The target is an Smr domain-containing protein from Acidithiobacillus.

Target sequence: MESGDEWLYLRSGLSPALLRDLRRGRFRIQERLDLHGCTVEDARTELATFLREARQWRWTCICVIHGKGLGSPGRVPVLKRLVGGWLMRHQEVLAFAQARPEEGGSGALRVLLGWPRRR

Starting minibinder sequence: MTLEEVKEPLKALIKKVQEEVAKEIGDEKLAKEAGEQVAKYSERIDKAKDDHEAHALQRKFMRNVEKIAAKYGLLEEYEAVLDDM

Structure prediction before any mutation:
């Protein structure tokens, strides 16, 4: 259990069970994006590009690594907070939760994505 | 997915991006430079060591074409093409 810094999000109107299942690892991570050490601008752009790729491949669960950050060189704590905020603004993002320890723990987010059916 | 499973789909994706850019935007300079990026990144994807590198190369292709589109004042048009794919 992480100390009270866990960053959780569930889009309004969705079942709390989705967030629980996401946290428990019930969705397979299909790809990972590693943003640790990035500048804020590079991270924002890399995330946008990655979400377009996720759309193309119709990935439903991804992992975004932002770094654990507190007290670390390079001021990574800013990126942890910003990544969550950016994700909440993307319509395709249904939920996110802290990654499991083996996936990066407090330095990463599991993200659940939803896509329109007919392309 | 394994490296062998992603190489051809990734090469097809970057080729489709170039085709849609040429079709939907119609700018000769952007279409030419996007085509040069397809050739470059198709070769690099073929030489990728694993699936993570192949995916990263595809993303680098996308970022490079984005920069080219921005250079010609066509960034918004490029983003619209991608959104419709």

All structures and effects on binding described here come from structure prediction, so they are presumably sensible estimates, but none has been measured.

The first variant carries Glu79→Leu in binder helix 4, and predicted affinity rises over the starting design. Both side chains only graze target Arg52, so the contacts do not explain the gain. Leucine may suit the local helix packing better than a charged residue does. Leu79 is carried forward.

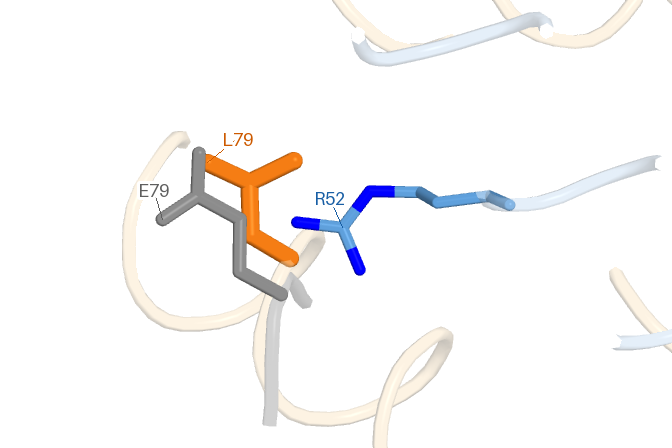
Glu79→Leu beside target Arg52, with the old side chain in gray, the new one in orange and the target in blue. Dashes in these pictures mark polar contacts in a single prediction; only those that persist from model to model count as bonds in the text.

Leu82→Glu, a turn further along helix 4, is computed to be strongly unfavorable. Binder Leu82 rests against target Arg52 and forms a backbone hydrogen bond with target Arg55, whereas the glutamate variant has no reliably predicted binding mode. Although a carboxylate could in principle pair with either arginine, this position seems to need nonpolar packing. Leu82 stays.

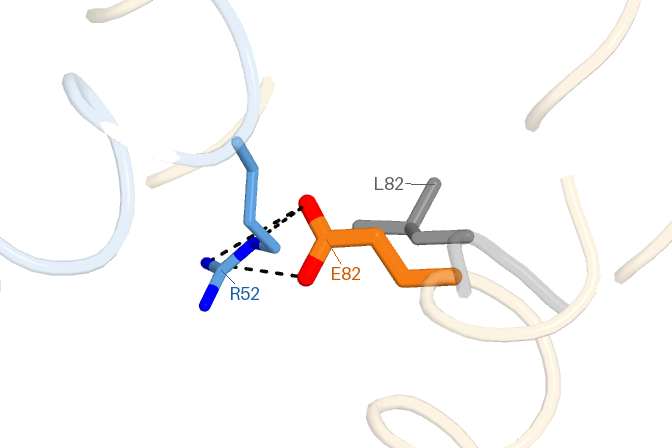
Leu82→Glu shown with target Arg52.

With Val17→Ile in helix 1, the predicted effect is positive. Neither residue keeps a steady contact with the target, so any benefit is probably indirect, perhaps from the extra methylene group filling space within the binder. Ile17 joins Leu79 in the best design so far.

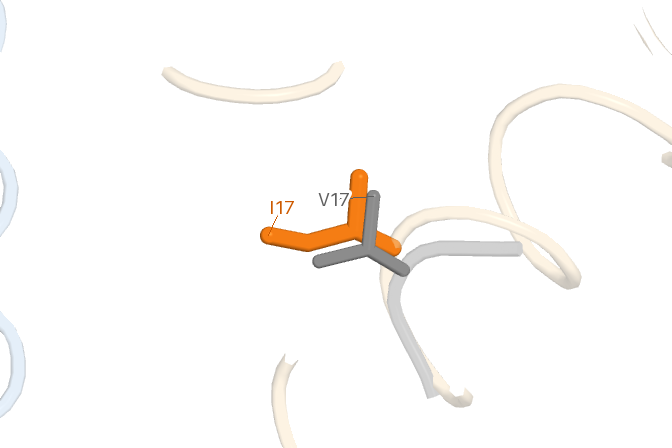
Val17→Ile, with no target residue near enough to be drawn.

His55→Phe in helix 3 makes predicted affinity fall sharply. Binder His55 hydrogen-bonds to target Glu53 and nestles against that residue and target Trp57 and Trp59. Phenylalanine keeps an aromatic ring but has no nitrogen for the hydrogen bond, which may be why the binder can no longer be placed with confidence. The histidine is retained.

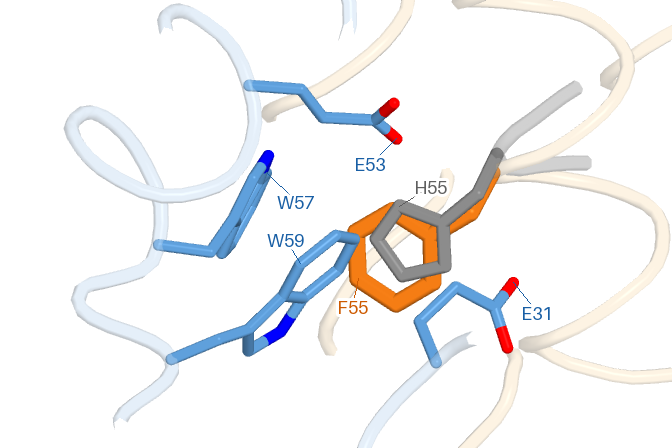
His55→Phe among target Glu31, Glu53, Trp57 and Trp59.

Arg63→His, also in helix 3, is predicted to be very harmful. Binder Arg63 lies along a target helix, where it forms a salt bridge with Glu46, hydrogen-bonds to Thr45 and leans on Glu46 and Thr49. Histidine is shorter and mostly neutral, so it probably cannot sustain the ion pair. No dependable complex emerges, and the substitution is dropped.

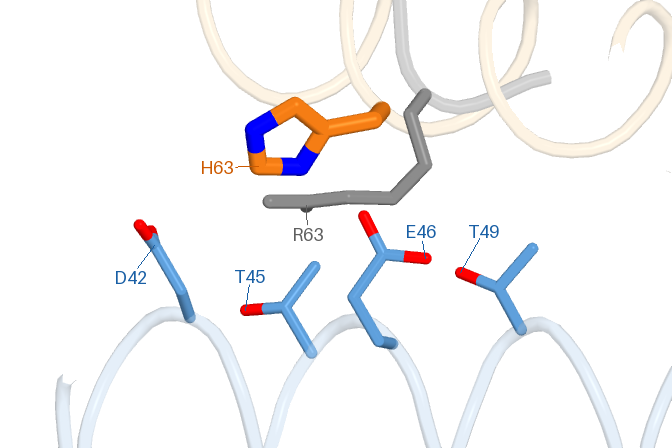
Arg63→His facing target Asp42, Thr45, Glu46 and Thr49.

For Asp83→Gln in helix 4, the predicted effect is strongly negative. Binder Asp83 forms a salt bridge with target Arg52, and with glutamine the bound arrangement becomes uncertain. An amide can still hydrogen-bond, so the loss suggests that the negative charge, or the shorter reach of aspartate, matters here. Asp83 is kept.

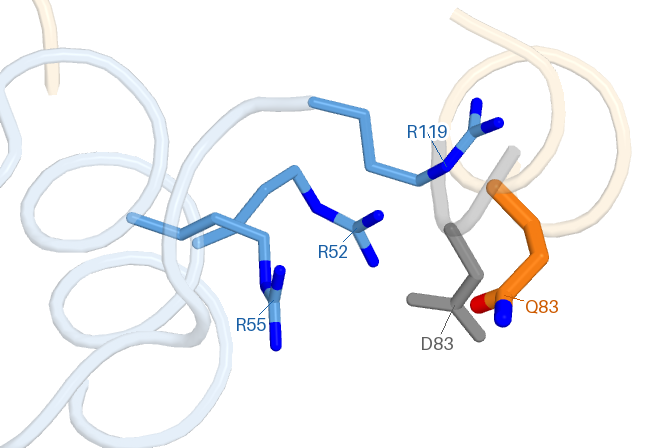
Asp83→Gln near target Arg52, Arg55 and Arg119.

His55→Lys is computed to be highly unfavorable and is not adopted. Lysine might be expected to pair with target Glu53, the histidine's hydrogen-bond partner, yet the variant finds no well-defined position on the target. A flexible chain is presumably a poor replacement for a flat ring against target Trp57 and Trp59.

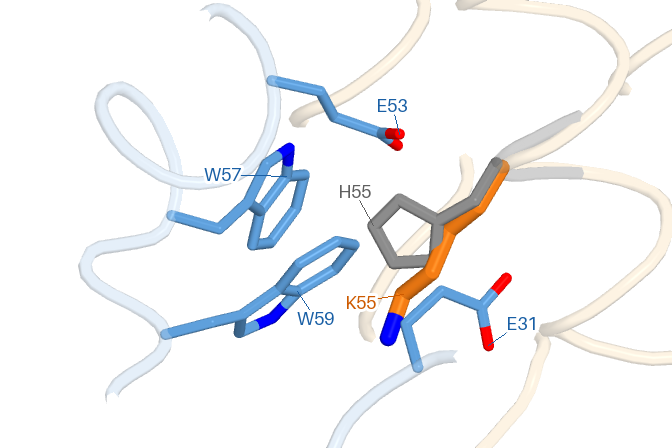
His55→Lys laid onto the earlier design's pose, with target Glu31, Glu53, Trp57 and Trp59.

Predicted affinity falls steeply with Met1→Lys + Leu82→Tyr + Asp83→Ser. In the best design so far, Met1 at the binder's amino terminus touches target Trp57, while binder Leu82 and Asp83 hold target Arg52 by packing and charge, respectively. The variant yields no trustworthy complex and is set aside. Removing the carboxylate could be enough, judging by Asp83→Gln, but the three effects cannot be separated.

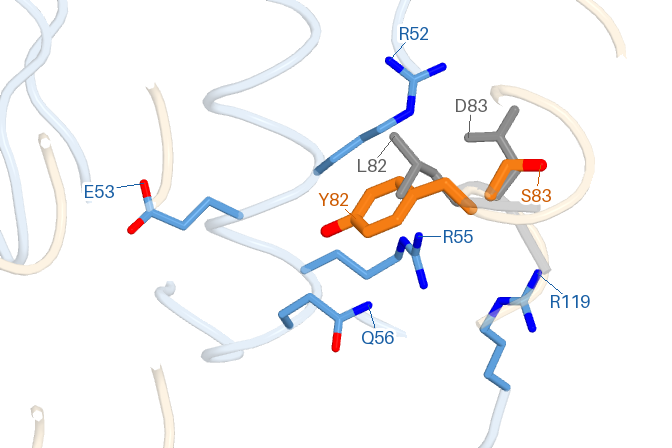
Leu82→Tyr + Asp83→Ser laid onto the earlier design's pose, with target Arg52, Glu53, Arg55, Gln56 and Arg119.

Arg63→Tyr has a large negative predicted effect. Tyrosine offers a ring that might cover target Thr49 and a hydroxyl that might reach target Thr45, but it has no positive charge for target Glu46. The binder's placement becomes unreliable, consistent with a need for the salt bridge, and Arg63 remains.

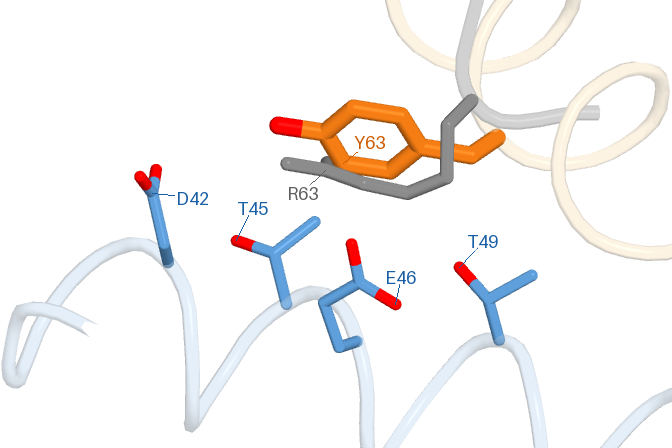
Arg63→Tyr with target Asp42, Thr45, Glu46 and Thr49.

The combination Leu13→Gln + Arg63→Lys + Met85→Glu is predicted to be severely harmful and is discarded. It alters binder Leu13, which sits against target Gln56, binder Arg63, which pairs with target Glu46, and the binder's terminal Met85, which has a backbone hydrogen bond with target Arg55. No binding mode is clearly predicted even though lysine preserves the charge at position 63. Arginine's reach and guanidinium group may matter, but either accompanying substitution could also be responsible.

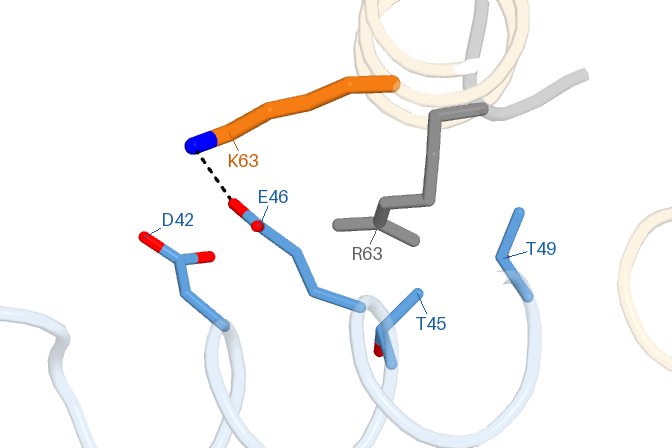
Arg63→Lys opposite target Asp42, Thr45, Glu46 and Thr49.

Leu10→Phe + Arg59→Gln + Met85→Ala is computed to be very unfavorable. Binder Arg59, in helix 3, forms salt bridges with target Glu31 and Glu53 and stretches across target Thr49, Phe50 and Glu53. Binder Leu10 meets target Trp57, and binder Met85 has its backbone bond with target Arg55. Losing the central arginine is a plausible reason that no credible complex forms, although crowding by phenylalanine or the change at the terminus may contribute. None of the three is kept.

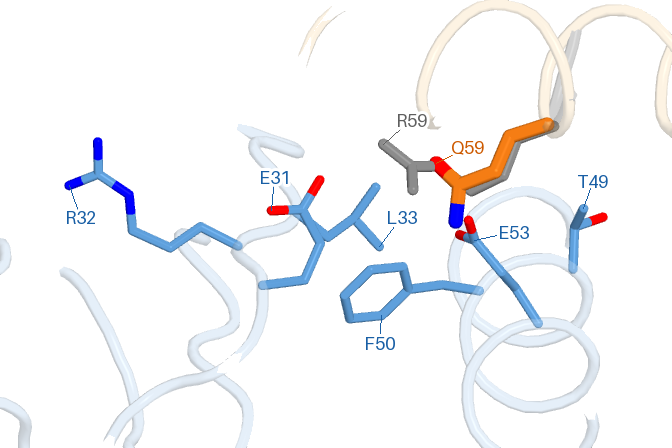
Arg59→Gln laid onto the earlier design's pose, with target Glu31, Arg32, Leu33, Thr49, Phe50 and Glu53.

Pro9→Lys in helix 1 is predicted to be helpful. Lysine lies against target Trp57 as proline does, while binder Met1 and Val6 lose contact with that ring and binder Arg59 loses its salt bridge to target Glu31. The contacts therefore do not account for the gain. Proline lacks a backbone amide hydrogen, so replacing it may give a more regular helix. Lys9 is carried forward.

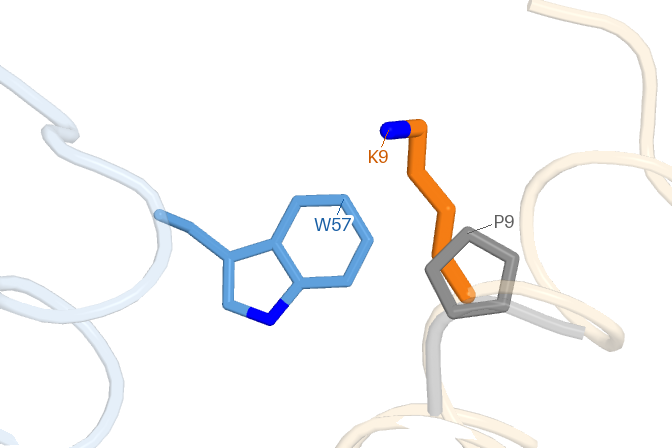
Pro9→Lys next to target Trp57.

With Arg63→Ala, predicted affinity falls far below that of the best design so far. There, binder Arg63 contacts target Thr45, Glu46 and Thr49 and keeps its salt bridge to the glutamate. A methyl group has neither the reach nor the charge to do this, which likely explains why the complex becomes ill-defined. The arginine stays.

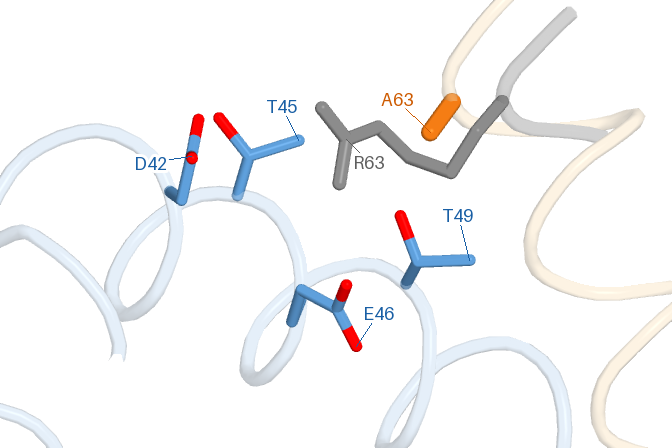
Arg63→Ala alongside target Asp42, Thr45, Glu46 and Thr49.

The predicted effect of Leu79→Val is negative. Valine, like leucine, makes only marginal contact with target Arg52, so the interface offers no clear explanation. Its shorter, β-branched side chain is generally less suited to a helix and may support helix 4 less well. Leu79 is retained.

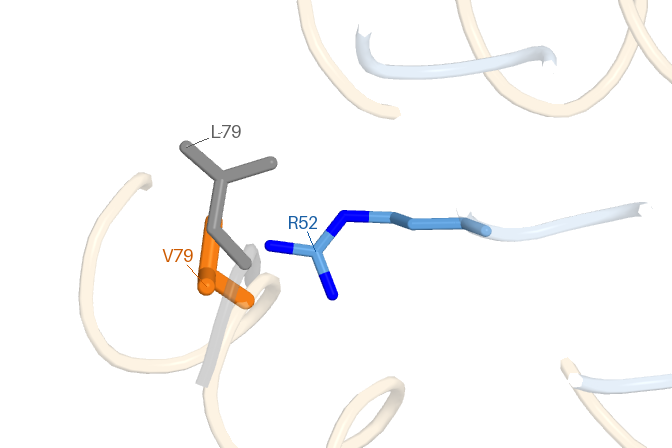
Leu79→Val near target Arg52.

Leu79→Glu, which restores the starting residue, is computed to be unfavorable. Contact with target Arg52 remains slight. Elsewhere, binder Met1 regains target Trp57 and binder Arg63 loses its packing against target Thr49. The result agrees with the first variant in suggesting that a nearby arginine is not reason enough to put an acid here, and leucine stays.

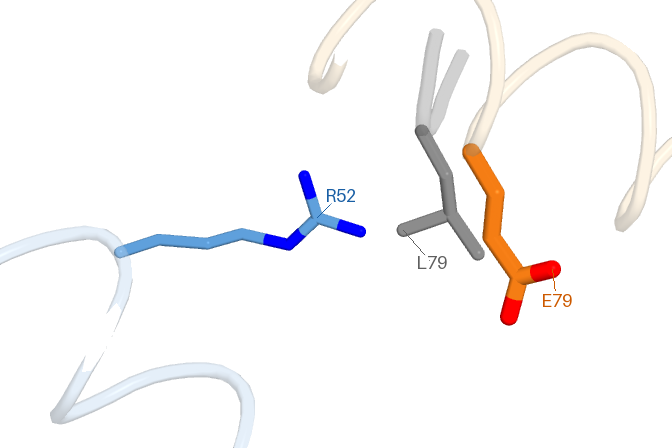
Leu79→Glu with target Arg52.

Arg63→Trp is predicted to be highly harmful and is rejected. The arginine's ion pair with target Glu46 and its packing along target Thr45 and Thr49 give way to an uncertain binding mode. As with tyrosine, a large aromatic surface apparently cannot stand in for a long, positively charged side chain.

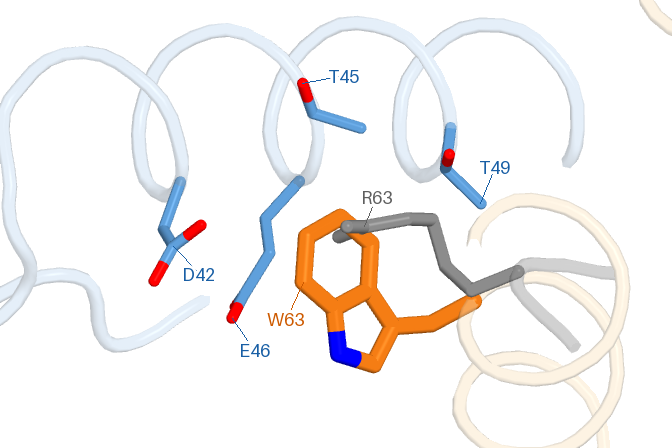
Arg63→Trp beside target Asp42, Thr45, Glu46 and Thr49.

For Asp51→Tyr + His55→Ile + Leu79→Tyr, predicted affinity falls by a wide margin. Binder Asp51 and Leu79 only brush target Glu31 and Arg52, respectively, whereas binder His55 engages target Glu53, Trp57 and Trp59. The variant cannot be positioned reliably and is not kept. The single substitutions at position 55 make loss of the histidine the likeliest cause, though the two tyrosines are not tested separately.

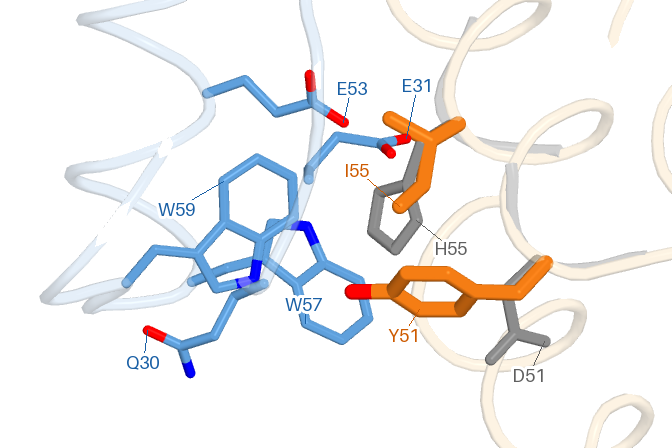
His55→Ile + Asp51→Tyr laid onto the earlier design's pose, with target Gln30, Glu31, Glu53, Trp57 and Trp59.

Gln58→Met in helix 3 is computed to be favorable. Glutamine hardly reaches target Glu53 and Trp57, while methionine settles against Glu53, perhaps along the nonpolar part of its side chain. Binder Met1 also returns to target Trp57, and binder Leu79 now packs against target Arg52. A closer fit across the interface may underlie the gain, and Met58 enters the best design so far.

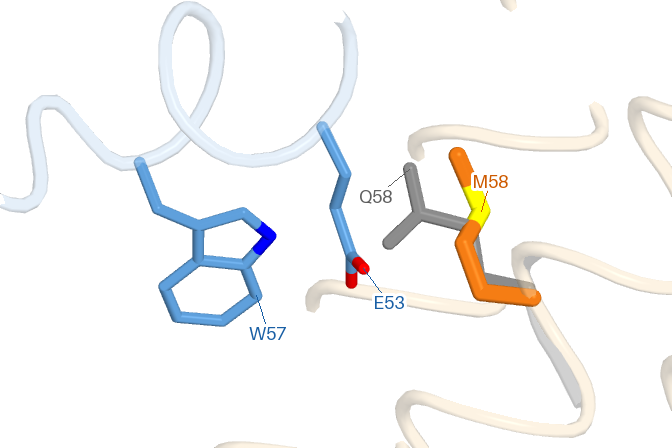
Gln58→Met close to target Glu53 and Trp57.

With Leu10→Ala + Ser42→Thr + Met58→Gln, predicted affinity rises. Binder Ala10 only skims target Trp57, where leucine packs against it, and position 42 in helix 2 has no stable target contact before or after. The restored Gln58 trades methionine's contact with target Glu53 for hydrogen bonds to target Gln56 and Trp57. Binder Val6 and Leu13 gain contact with that tryptophan, and binder His55 shifts its packing from target Glu53 to Glu31 while keeping its hydrogen bond. The smaller residue at position 10 may let its neighbors close around the indole ring, but no variant isolates this effect. All three substitutions are kept.

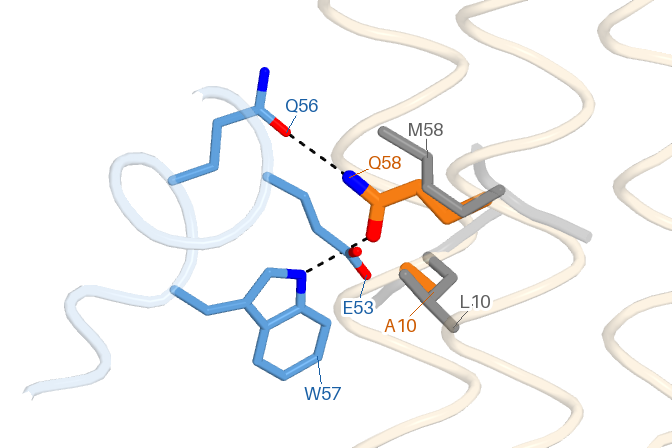
Met58→Gln + Leu10→Ala with target Glu53, Gln56 and Trp57.

This variant is the best design overall, with a confidently modelled interface and a predicted affinity far above that of the start. Its net substitutions are Pro9→Lys + Leu10→Ala + Val17→Ile + Ser42→Thr + Glu79→Leu.

Final sequence: MTLEEVKEKAKALIKKIQEEVAKEIGDEKLAKEAGEQVAKYTERIDKAKDDHEAHALQRKFMRNVEKIAAKYGLLEEYLAVLDDM

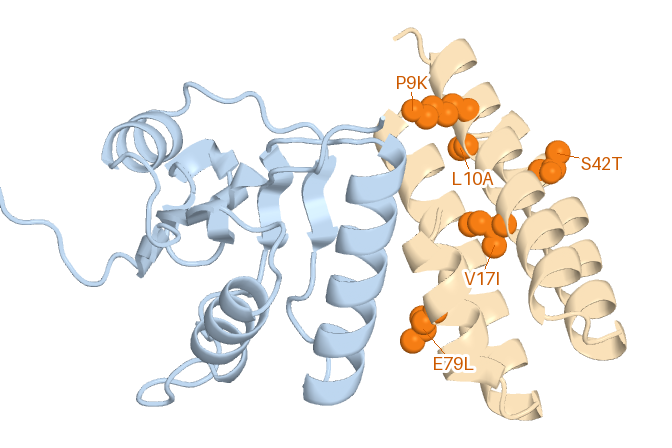
The whole final complex, with the target in pale blue, the binder in pale orange and side chains that differ from the start as orange spheres.

The predictions favor a binder whose helix 3 meets the target's glutamates with side chains that both pack and make polar bonds. Binder position 55 calls for histidine, which hydrogen-bonds to target Glu53 while lying against target Trp57 and Trp59. Position 63 calls for arginine to pair with target Glu46. Arginine also appears preferred at position 59, where it bridges target Glu31 and Glu53, although it is replaced only in combination. Binder His52 adds a hydrogen bond to target Glu31, and binder Met62 covers target Thr49, Arg52 and Glu53, but neither is varied.

On helix 4, the favored arrangement surrounds target Arg52 with an aspartate at position 83 and leucines at 79 and 82. Target Trp57 is enclosed by the nonpolar portions of binder Met1, Val6, Lys9 and Leu13. The choice at binder position 58 seems to depend on context: methionine is preferred alongside Leu10 and Ser42, while the best design has a hydrogen-bonding glutamine alongside Ala10 and Thr42. Away from the interface, isoleucine is preferred to valine at 17.

The predictions argue most strongly against aromatic or very small residues at binder position 63, phenylalanine or lysine at 55, glutamate at 82 and loss of the acid at 83. Proline at 9 and valine or glutamate at 79 carry smaller predicted penalties and are also best avoided.